Target, a PPOX class F420-dependent oxidoreductase from the Terrabacteria group (possibly a single domain): MTSIPASHRLLLDAQVGVLATVSATGAPQATALWFLFDEADGAVRFSLNTARQKTKNLRTRPEASFLVLDPANPYRTIELRGSVEVAPDDDYAFAAQVGAKYGGVDLRTMDQPGETRVVATLRPRKVLTWGE

Starting minibinder, 68 residues: SEPTDAELLRQARTLIEGGSFLVMITSDDDERTLRRMEELLKKRTLTRRERAEIKAAIKAVFYFHDRH

Structure prediction before any mutation:
């Protein structure tokens, strides 16, 4: 497991980061999204709807990059690269953890009939930092 | 149960201060929405219409961050 440098650890307390994924045909996609960092296992997790392109991308090509910039100093960044494991969250247990961080929103209300949630777990294989 | 005015205002403030609304702004309409939300955050109590405005704006932010 690759460690998060102490100098940049607080960036992972941010609300929003950018997740980059690649489609089955090689097309890149980068989107801003909420995330949760788990200090105990060093992983970053995302609540993703099953109908989103990024979810489909990760199911066929699990390699991803996740970037957070410091909004007070955008020269300070942390990038996490690794494979993403996708697991079901059909009971919305992980989605509720995300909702709690962001003011108690119920992520179930964002989903259409026939959609559900997954938890995407990025375990960093490589950590890249910029700035001080 | 329905959130109180204080809970709604706290939720909106959290999202604004953390940058979740700022990342969403792509148009003059979005900027107007942010300015309206900042105005509402100055209040201690909300009318039924003002509560609906805050709920709609929060939902829009969640849709933006959950898109695609």

The site on the target combines strand residues such as Gln29, Thr31 to Leu33 and Arg117, helical residues such as Gln53, Lys54, Leu107 and Met110, and loop residues such as Gln15, Val16, Trp34, Arg52 and Tyr102 to Val105. All structures and binding effects described here are model predictions, not experimental findings.

Each candidate carries one or more substitutions in the incumbent, the best binder so far, and is compared with it. The first incumbent is the starting design, which the model cannot place on the target with confidence.

## Candidate 1: Gln11Tyr

For the binder carrying Gln11Tyr, predicted association with the target is disfavored relative to the incumbent. The substitution replaces a flexible amide in the first helix with a bulky aromatic ring. Neither design has a reliable pose, so contacts cannot explain the difference. Gln11 stays.

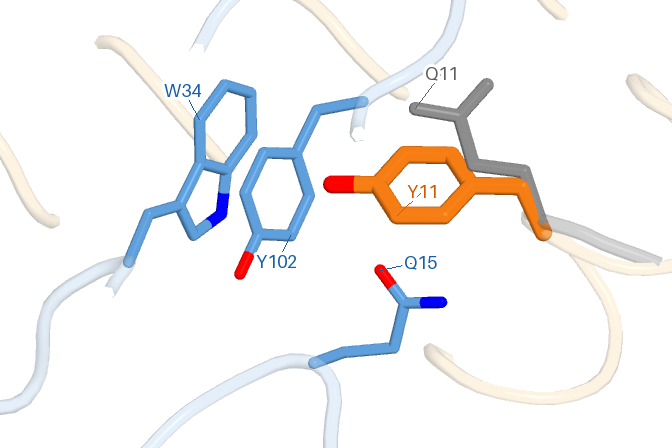
Gln11Tyr near target Gln15, Trp34 and Tyr102, with the old binder laid onto the new pose, the old side chain in gray, the new one in orange and target residues in blue. Throughout, dashed lines are the polar contacts of just the one model drawn; only those that persist from model to model count as bonds in the text.

## Candidate 2: Arg67Tyr

Bearing Arg67Tyr, the binder is predicted to bind much more strongly. A credible pose now emerges, in which Tyr67, in the C-terminal loop, lies against target Arg52. An aromatic ring is plausibly a better neighbor for that arginine than another positive charge. This candidate becomes the incumbent.

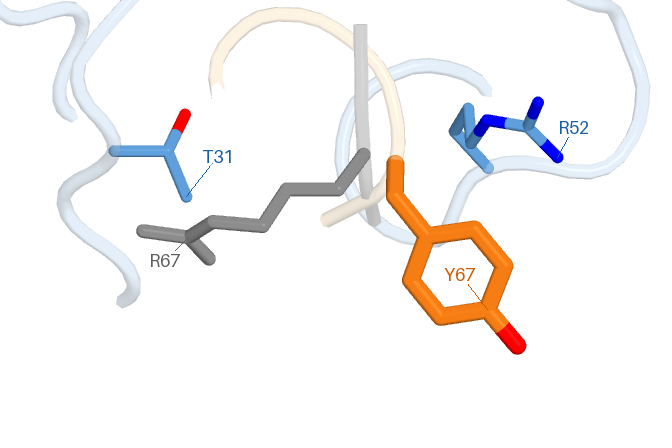
Arg67Tyr with target Thr31 and Arg52.

## Candidate 3: Arg10Glu

Set against the incumbent, Arg10Glu is computed to be far worse. Arg10, in the first helix, hydrogen-bonds to the backbone of target Gly103, whereas the variant has no dependable pose. Glutamate reverses the charge and cannot donate a hydrogen bond, which may make it a poor neighbor for backbone carbonyls. Arg10 is retained.

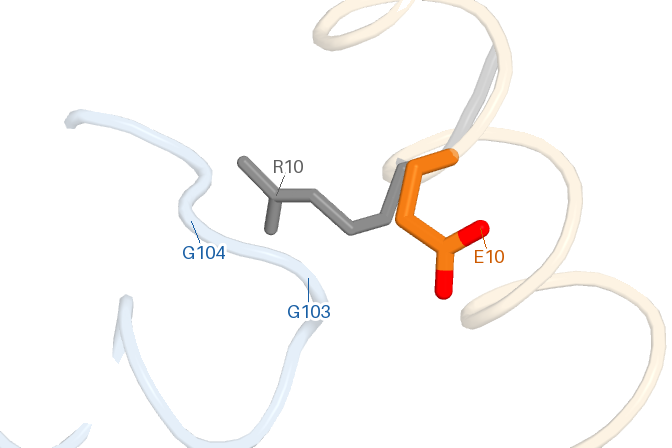
Arg10Glu near target Gly103 and Gly104, with the variant laid onto the earlier design's pose.

## Candidate 4: Tyr63Phe

The Tyr63Phe variant, built from the incumbent, is predicted to be much the weaker binder. Tyr63, in the fourth helix, has no persistent target contact at this stage, and Phe63 only grazes target Met110. Binder Ile58 also loses its packing against target Val105. The hydroxyl appears to matter, although these contacts do not show why. Tyr63 stays.

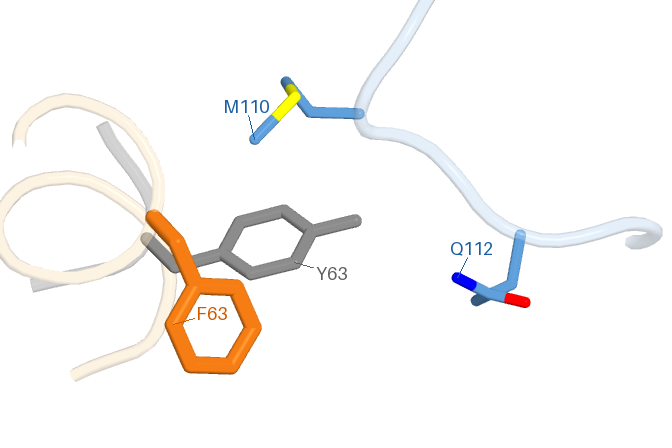
Tyr63Phe with target Met110 and Gln112.

## Candidate 5: His68Asp

In the model, His68Asp seems to help binding. The C-terminal histidine rests against target Thr31 and hydrogen-bonds through its backbone to Gln29. Aspartate instead forms a salt bridge with target Lys54, hydrogen-bonds to Gln29 and the backbone of Gln53 and Lys54, and packs against these residues and Arg52. The backbone of binder Asp66 also gains a hydrogen bond to Lys54.

A compact carboxylate likely suits this pocket because it can both pair with a positive charge and accept bonds from backbone amides. The substitution is carried forward.

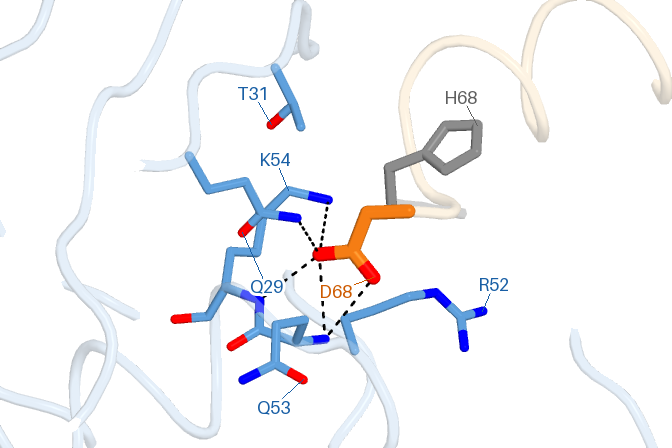
His68Asp with target Gln29, Thr31, Arg52, Gln53 and Lys54.

## Candidate 6: His65Phe

On this prediction, His65Phe would make binding stronger. His65, near the end of the fourth helix, packs against target Val16, Leu33 and Trp34. Phenylalanine keeps those contacts and adds Ala32, although binder Val23 loses touch with Val16. The patch is largely nonpolar and probably prefers a hydrocarbon ring to a polar imidazole. Phe65 joins the incumbent.

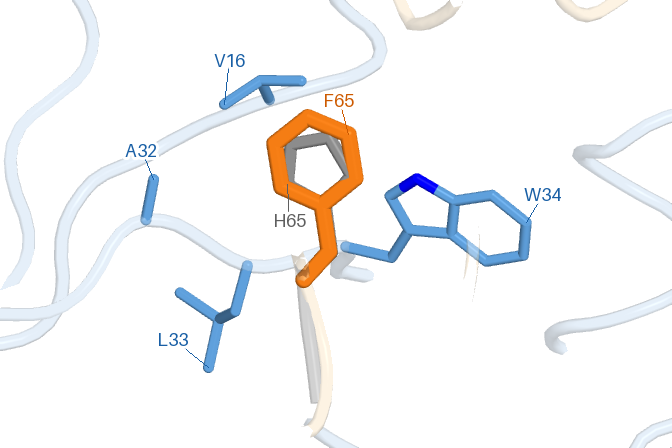
His65Phe with target Val16, Ala32, Leu33 and Trp34.

## Candidate 7: Asp68Ser

With Asp68Ser, modelled association is strongly disfavored relative to the incumbent. Serine touches target Thr31 and bonds through its backbone to Gln29, much as histidine does. The salt bridge to Lys54 and the bonds to the Gln53 and Lys54 backbone disappear, as does the link from binder Asp66 to Lys54. A neutral hydroxyl apparently cannot replace the carboxylate, and Asp68 stays.

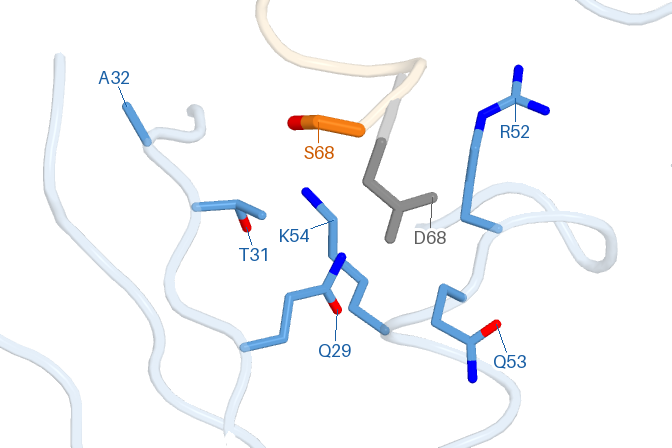
Asp68Ser with target Gln29, Thr31, Ala32, Arg52, Gln53 and Lys54.

## Candidate 8: Gln11Glu, Leu15Phe and Ile58Val

Bearing Gln11Glu, Leu15Phe and Ile58Val, the binder is expected to bind much less strongly. In the incumbent, Gln11 lies along target Gly103 to Val105 and hydrogen-bonds to the Gly104 backbone. Leu15 packs against target Trp34 and Tyr102, and Ile58 against Val105.

The variant cannot be placed reliably. An acid beside the glycine loop, a larger residue at the aromatic patch and reduced packing could each contribute, but this comparison cannot separate them. None is kept.

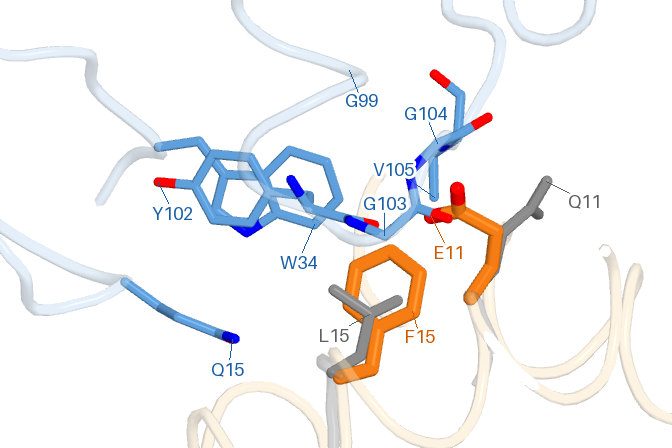
Gln11Glu and Leu15Phe near target Gln15, Trp34, Gly99 and Tyr102 to Val105, with the variant laid onto the earlier design's pose.

## Candidate 9: Gln11Met

Compared with the incumbent, Gln11Met is computed to be roughly equivalent. Methionine preserves the packing along target Gly103 to Val105 but gives up the hydrogen bond to Gly104. The backbone bond from binder Asp66 to target Lys54 is also lost. Neither bond appears essential, and a flexible, uncharged side chain may be enough at position 11. The incumbent stands.

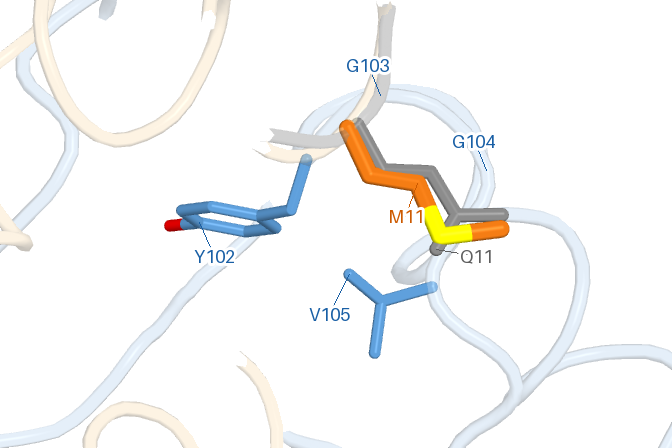
Gln11Met with target Tyr102, Gly103, Gly104 and Val105.

## Candidate 10: Arg10Lys

The Arg10Lys variant is predicted to be neither appreciably stronger nor weaker as a binder. Lysine only brushes target Gly103, where arginine forms a hydrogen bond to the backbone. Together with the glutamate result, this suggests that charge matters more here than that particular bond. Arg10 remains.

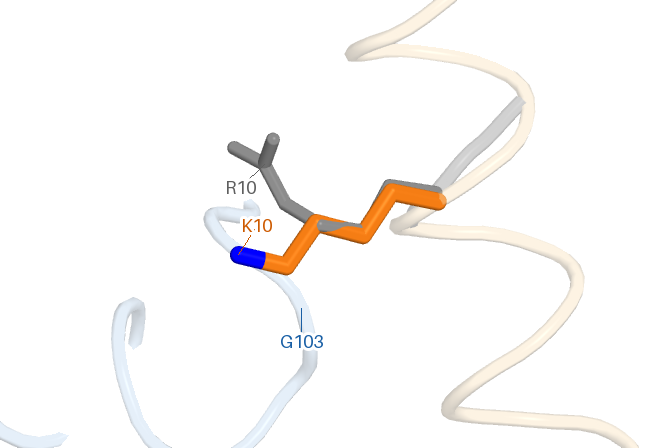
Arg10Lys with target Gly103.

## Candidate 11: Ile25Ala

In the model, Ile25Ala seems not to matter for binding. Position 25 lies in a binder loop, and neither side chain makes lasting contact with the target, which is consistent with tolerance of the smaller residue. The incumbent is unchanged.

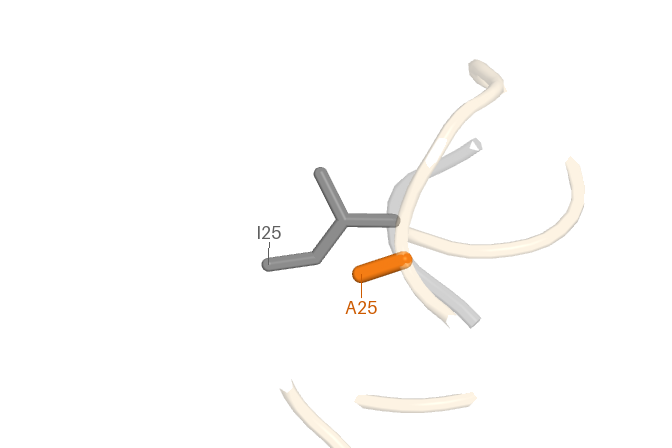
Ile25Ala, with no target residue close enough to be drawn.

## Candidate 12: Leu15Ile, Phe64Arg and Asp66Ile

On this prediction, Leu15Ile, Phe64Arg and Asp66Ile together would make binding much weaker. Ile15 keeps the contact with target Trp34 but loses Tyr102. Phe64 skims target Ala32, while Arg64 finds no stable partner. Asp66 forms salt bridges with target Arg52 and Arg117, despite the like charge of Asp111 nearby, and bonds through its backbone to Arg52 and Lys54. Ile66 has only marginal contact with Arg52 and Lys54.

Elsewhere, binder Ser20 loses its backbone bond to target Gln15, and Asp68 its packing against Lys54. Losing the salt bridges is a plausible cost, but no substitution is isolated. All three are dropped.

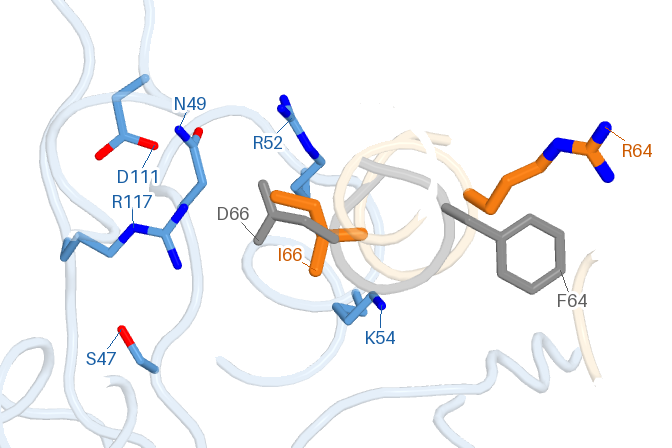
Asp66Ile and Phe64Arg with target Ser47, Asn49, Arg52, Lys54, Asp111 and Arg117.

## Candidate 13: Arg48Ala

For the binder carrying Arg48Ala, predicted association is on par with the incumbent. Neither residue at this fourth-helix position engages the target consistently, so removing the charge probably leaves the interface undisturbed. The substitution is not adopted.

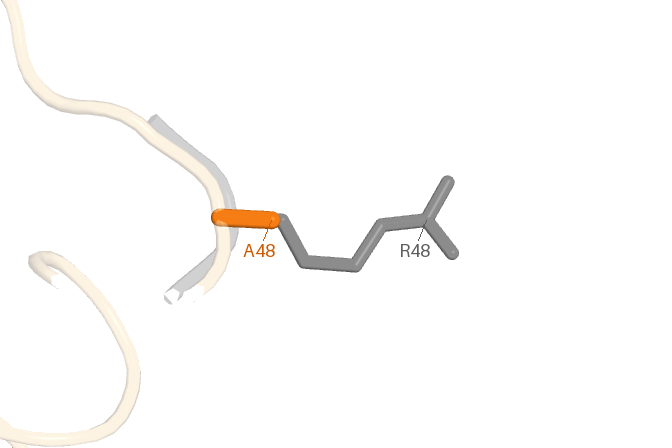
Arg48Ala, with no target residue near enough to be drawn.

## Candidate 14: Ile58Val

Bearing Ile58Val alone, the binder is expected to bind with about the same strength. The shorter side chain reduces packing against target Val105 to a glancing contact, and the backbone bond from binder Asp66 to target Lys54 lapses. This substitution by itself therefore does not account for the outcome of candidate 8. Ile58 stays.

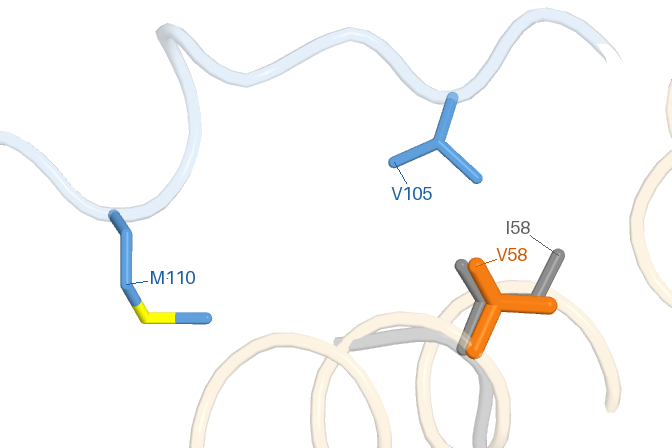
Ile58Val with target Val105 and Met110.

## Candidate 15: Asp68Ala

Relative to the incumbent, Asp68Ala is computed to be worse. Alanine hydrogen-bonds through its backbone to target Gln29, Gln53 and Lys54 but cannot form the salt bridge. Binder Tyr67 also loses its packing against target Arg52, and Asp66 its backbone bond to Lys54.

The backbone bonds to Gln53 and Lys54 may explain why the penalty is milder than with serine. Histidine, serine and alanine all fall short of aspartate in the predictions, which points to the carboxylate. Asp68 is retained.

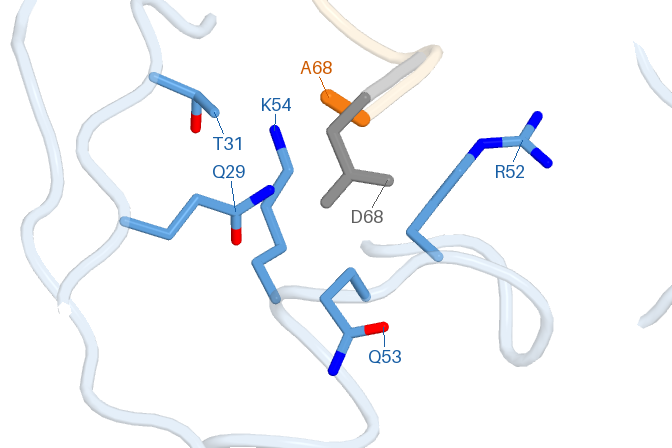
Asp68Ala with target Gln29, Thr31, Arg52, Gln53 and Lys54.

## Candidate 16: Gln11Met, Ala12Val and Ile25Ala

The variant combining Gln11Met, Ala12Val and Ile25Ala is predicted to be a stronger binder than the incumbent. Met11 packs against target Gly104 and Val105, without glutamine's Gly103 contact or its hydrogen bond to Gly104. Positions 12 and 25 make no sustained target contact before or after.

The contacts do not explain the gain. Gln11Met and Ile25Ala are each about neutral alone, and Ala12Val is untested alone, so the effect could come from the valine or from the combination. All three are carried forward.

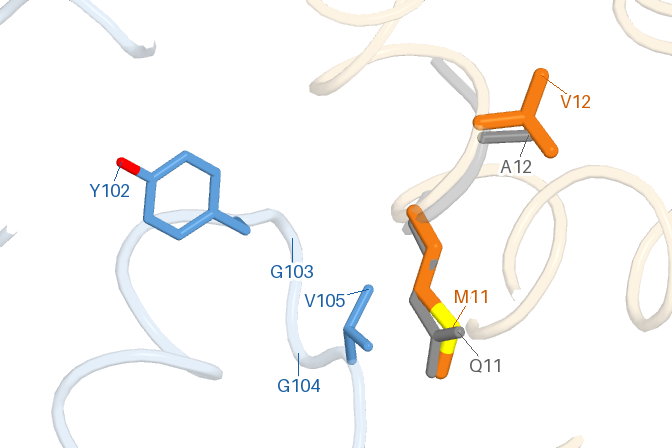
Gln11Met and Ala12Val with target Tyr102, Gly103, Gly104 and Val105.

## Final design

Candidate 16 is the best design overall: SEPTDAELLRMVRTLIEGGSFLVMATSDDDERTLRRMEELLKKRTLTRRERAEIKAAIKAVFYFFDYD

It differs from the start by Gln11Met, Ala12Val, Ile25Ala, His65Phe, Arg67Tyr and His68Asp. It is predicted to bind far better, and its interface is modelled with confidence.

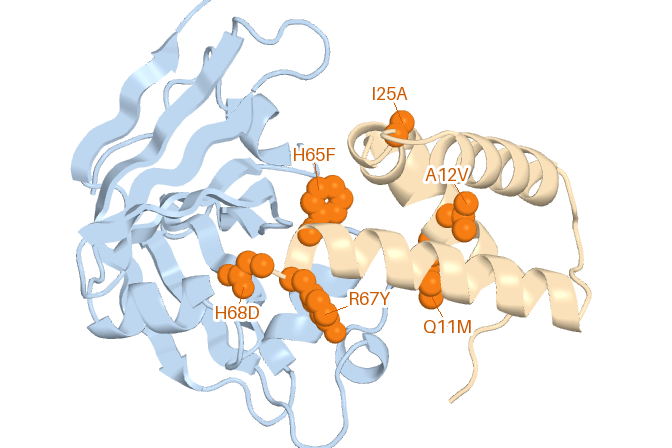
The whole final complex, with the target in pale blue, the binder in pale orange and side chains that differ from the start as orange spheres.

## What the target wants from a binder

The predictions favor an acidic and aromatic C-terminus against the target's basic patch. Binder Asp68 pairs with target Lys54, and Tyr67 lies against Arg52. Asp66 bridges Arg52 and Arg117, although its contribution is not tested separately.

Beside this patch, they favor aromatic rings on the fourth helix. Binder Phe65 covers target Val16 and Ala32 to Trp34. Tyr63 is preferred to phenylalanine, and in the final model it packs against Met110 and hydrogen-bonds to that residue's backbone. The untested Phe62 meets target Trp34, Leu107, Met110 and Arg117, while binder Lys59 rests against Met110.

Along the target's glycine loop, the predictions favor arginine or lysine at binder position 10 and accept glutamine or methionine at 11. The final model also places binder Thr14 against target Tyr102 and Gly103 and Leu15 against Trp34 and Tyr102, with Ser20 hydrogen-bonded to Gln15 and Trp34. Binder positions 25 and 48 tolerate alanine, and 58 tolerates valine.

The predictions argue against glutamate at position 10, arginine at 67, histidine at 65, and removal of either the Tyr63 hydroxyl or the Asp68 carboxylate. Tyrosine at 11 is also disfavored, though only in a design without a reliable pose. Changes to Leu15, Phe64 and Asp66 warrant caution, since they appear only in combinations predicted to bind much more weakly.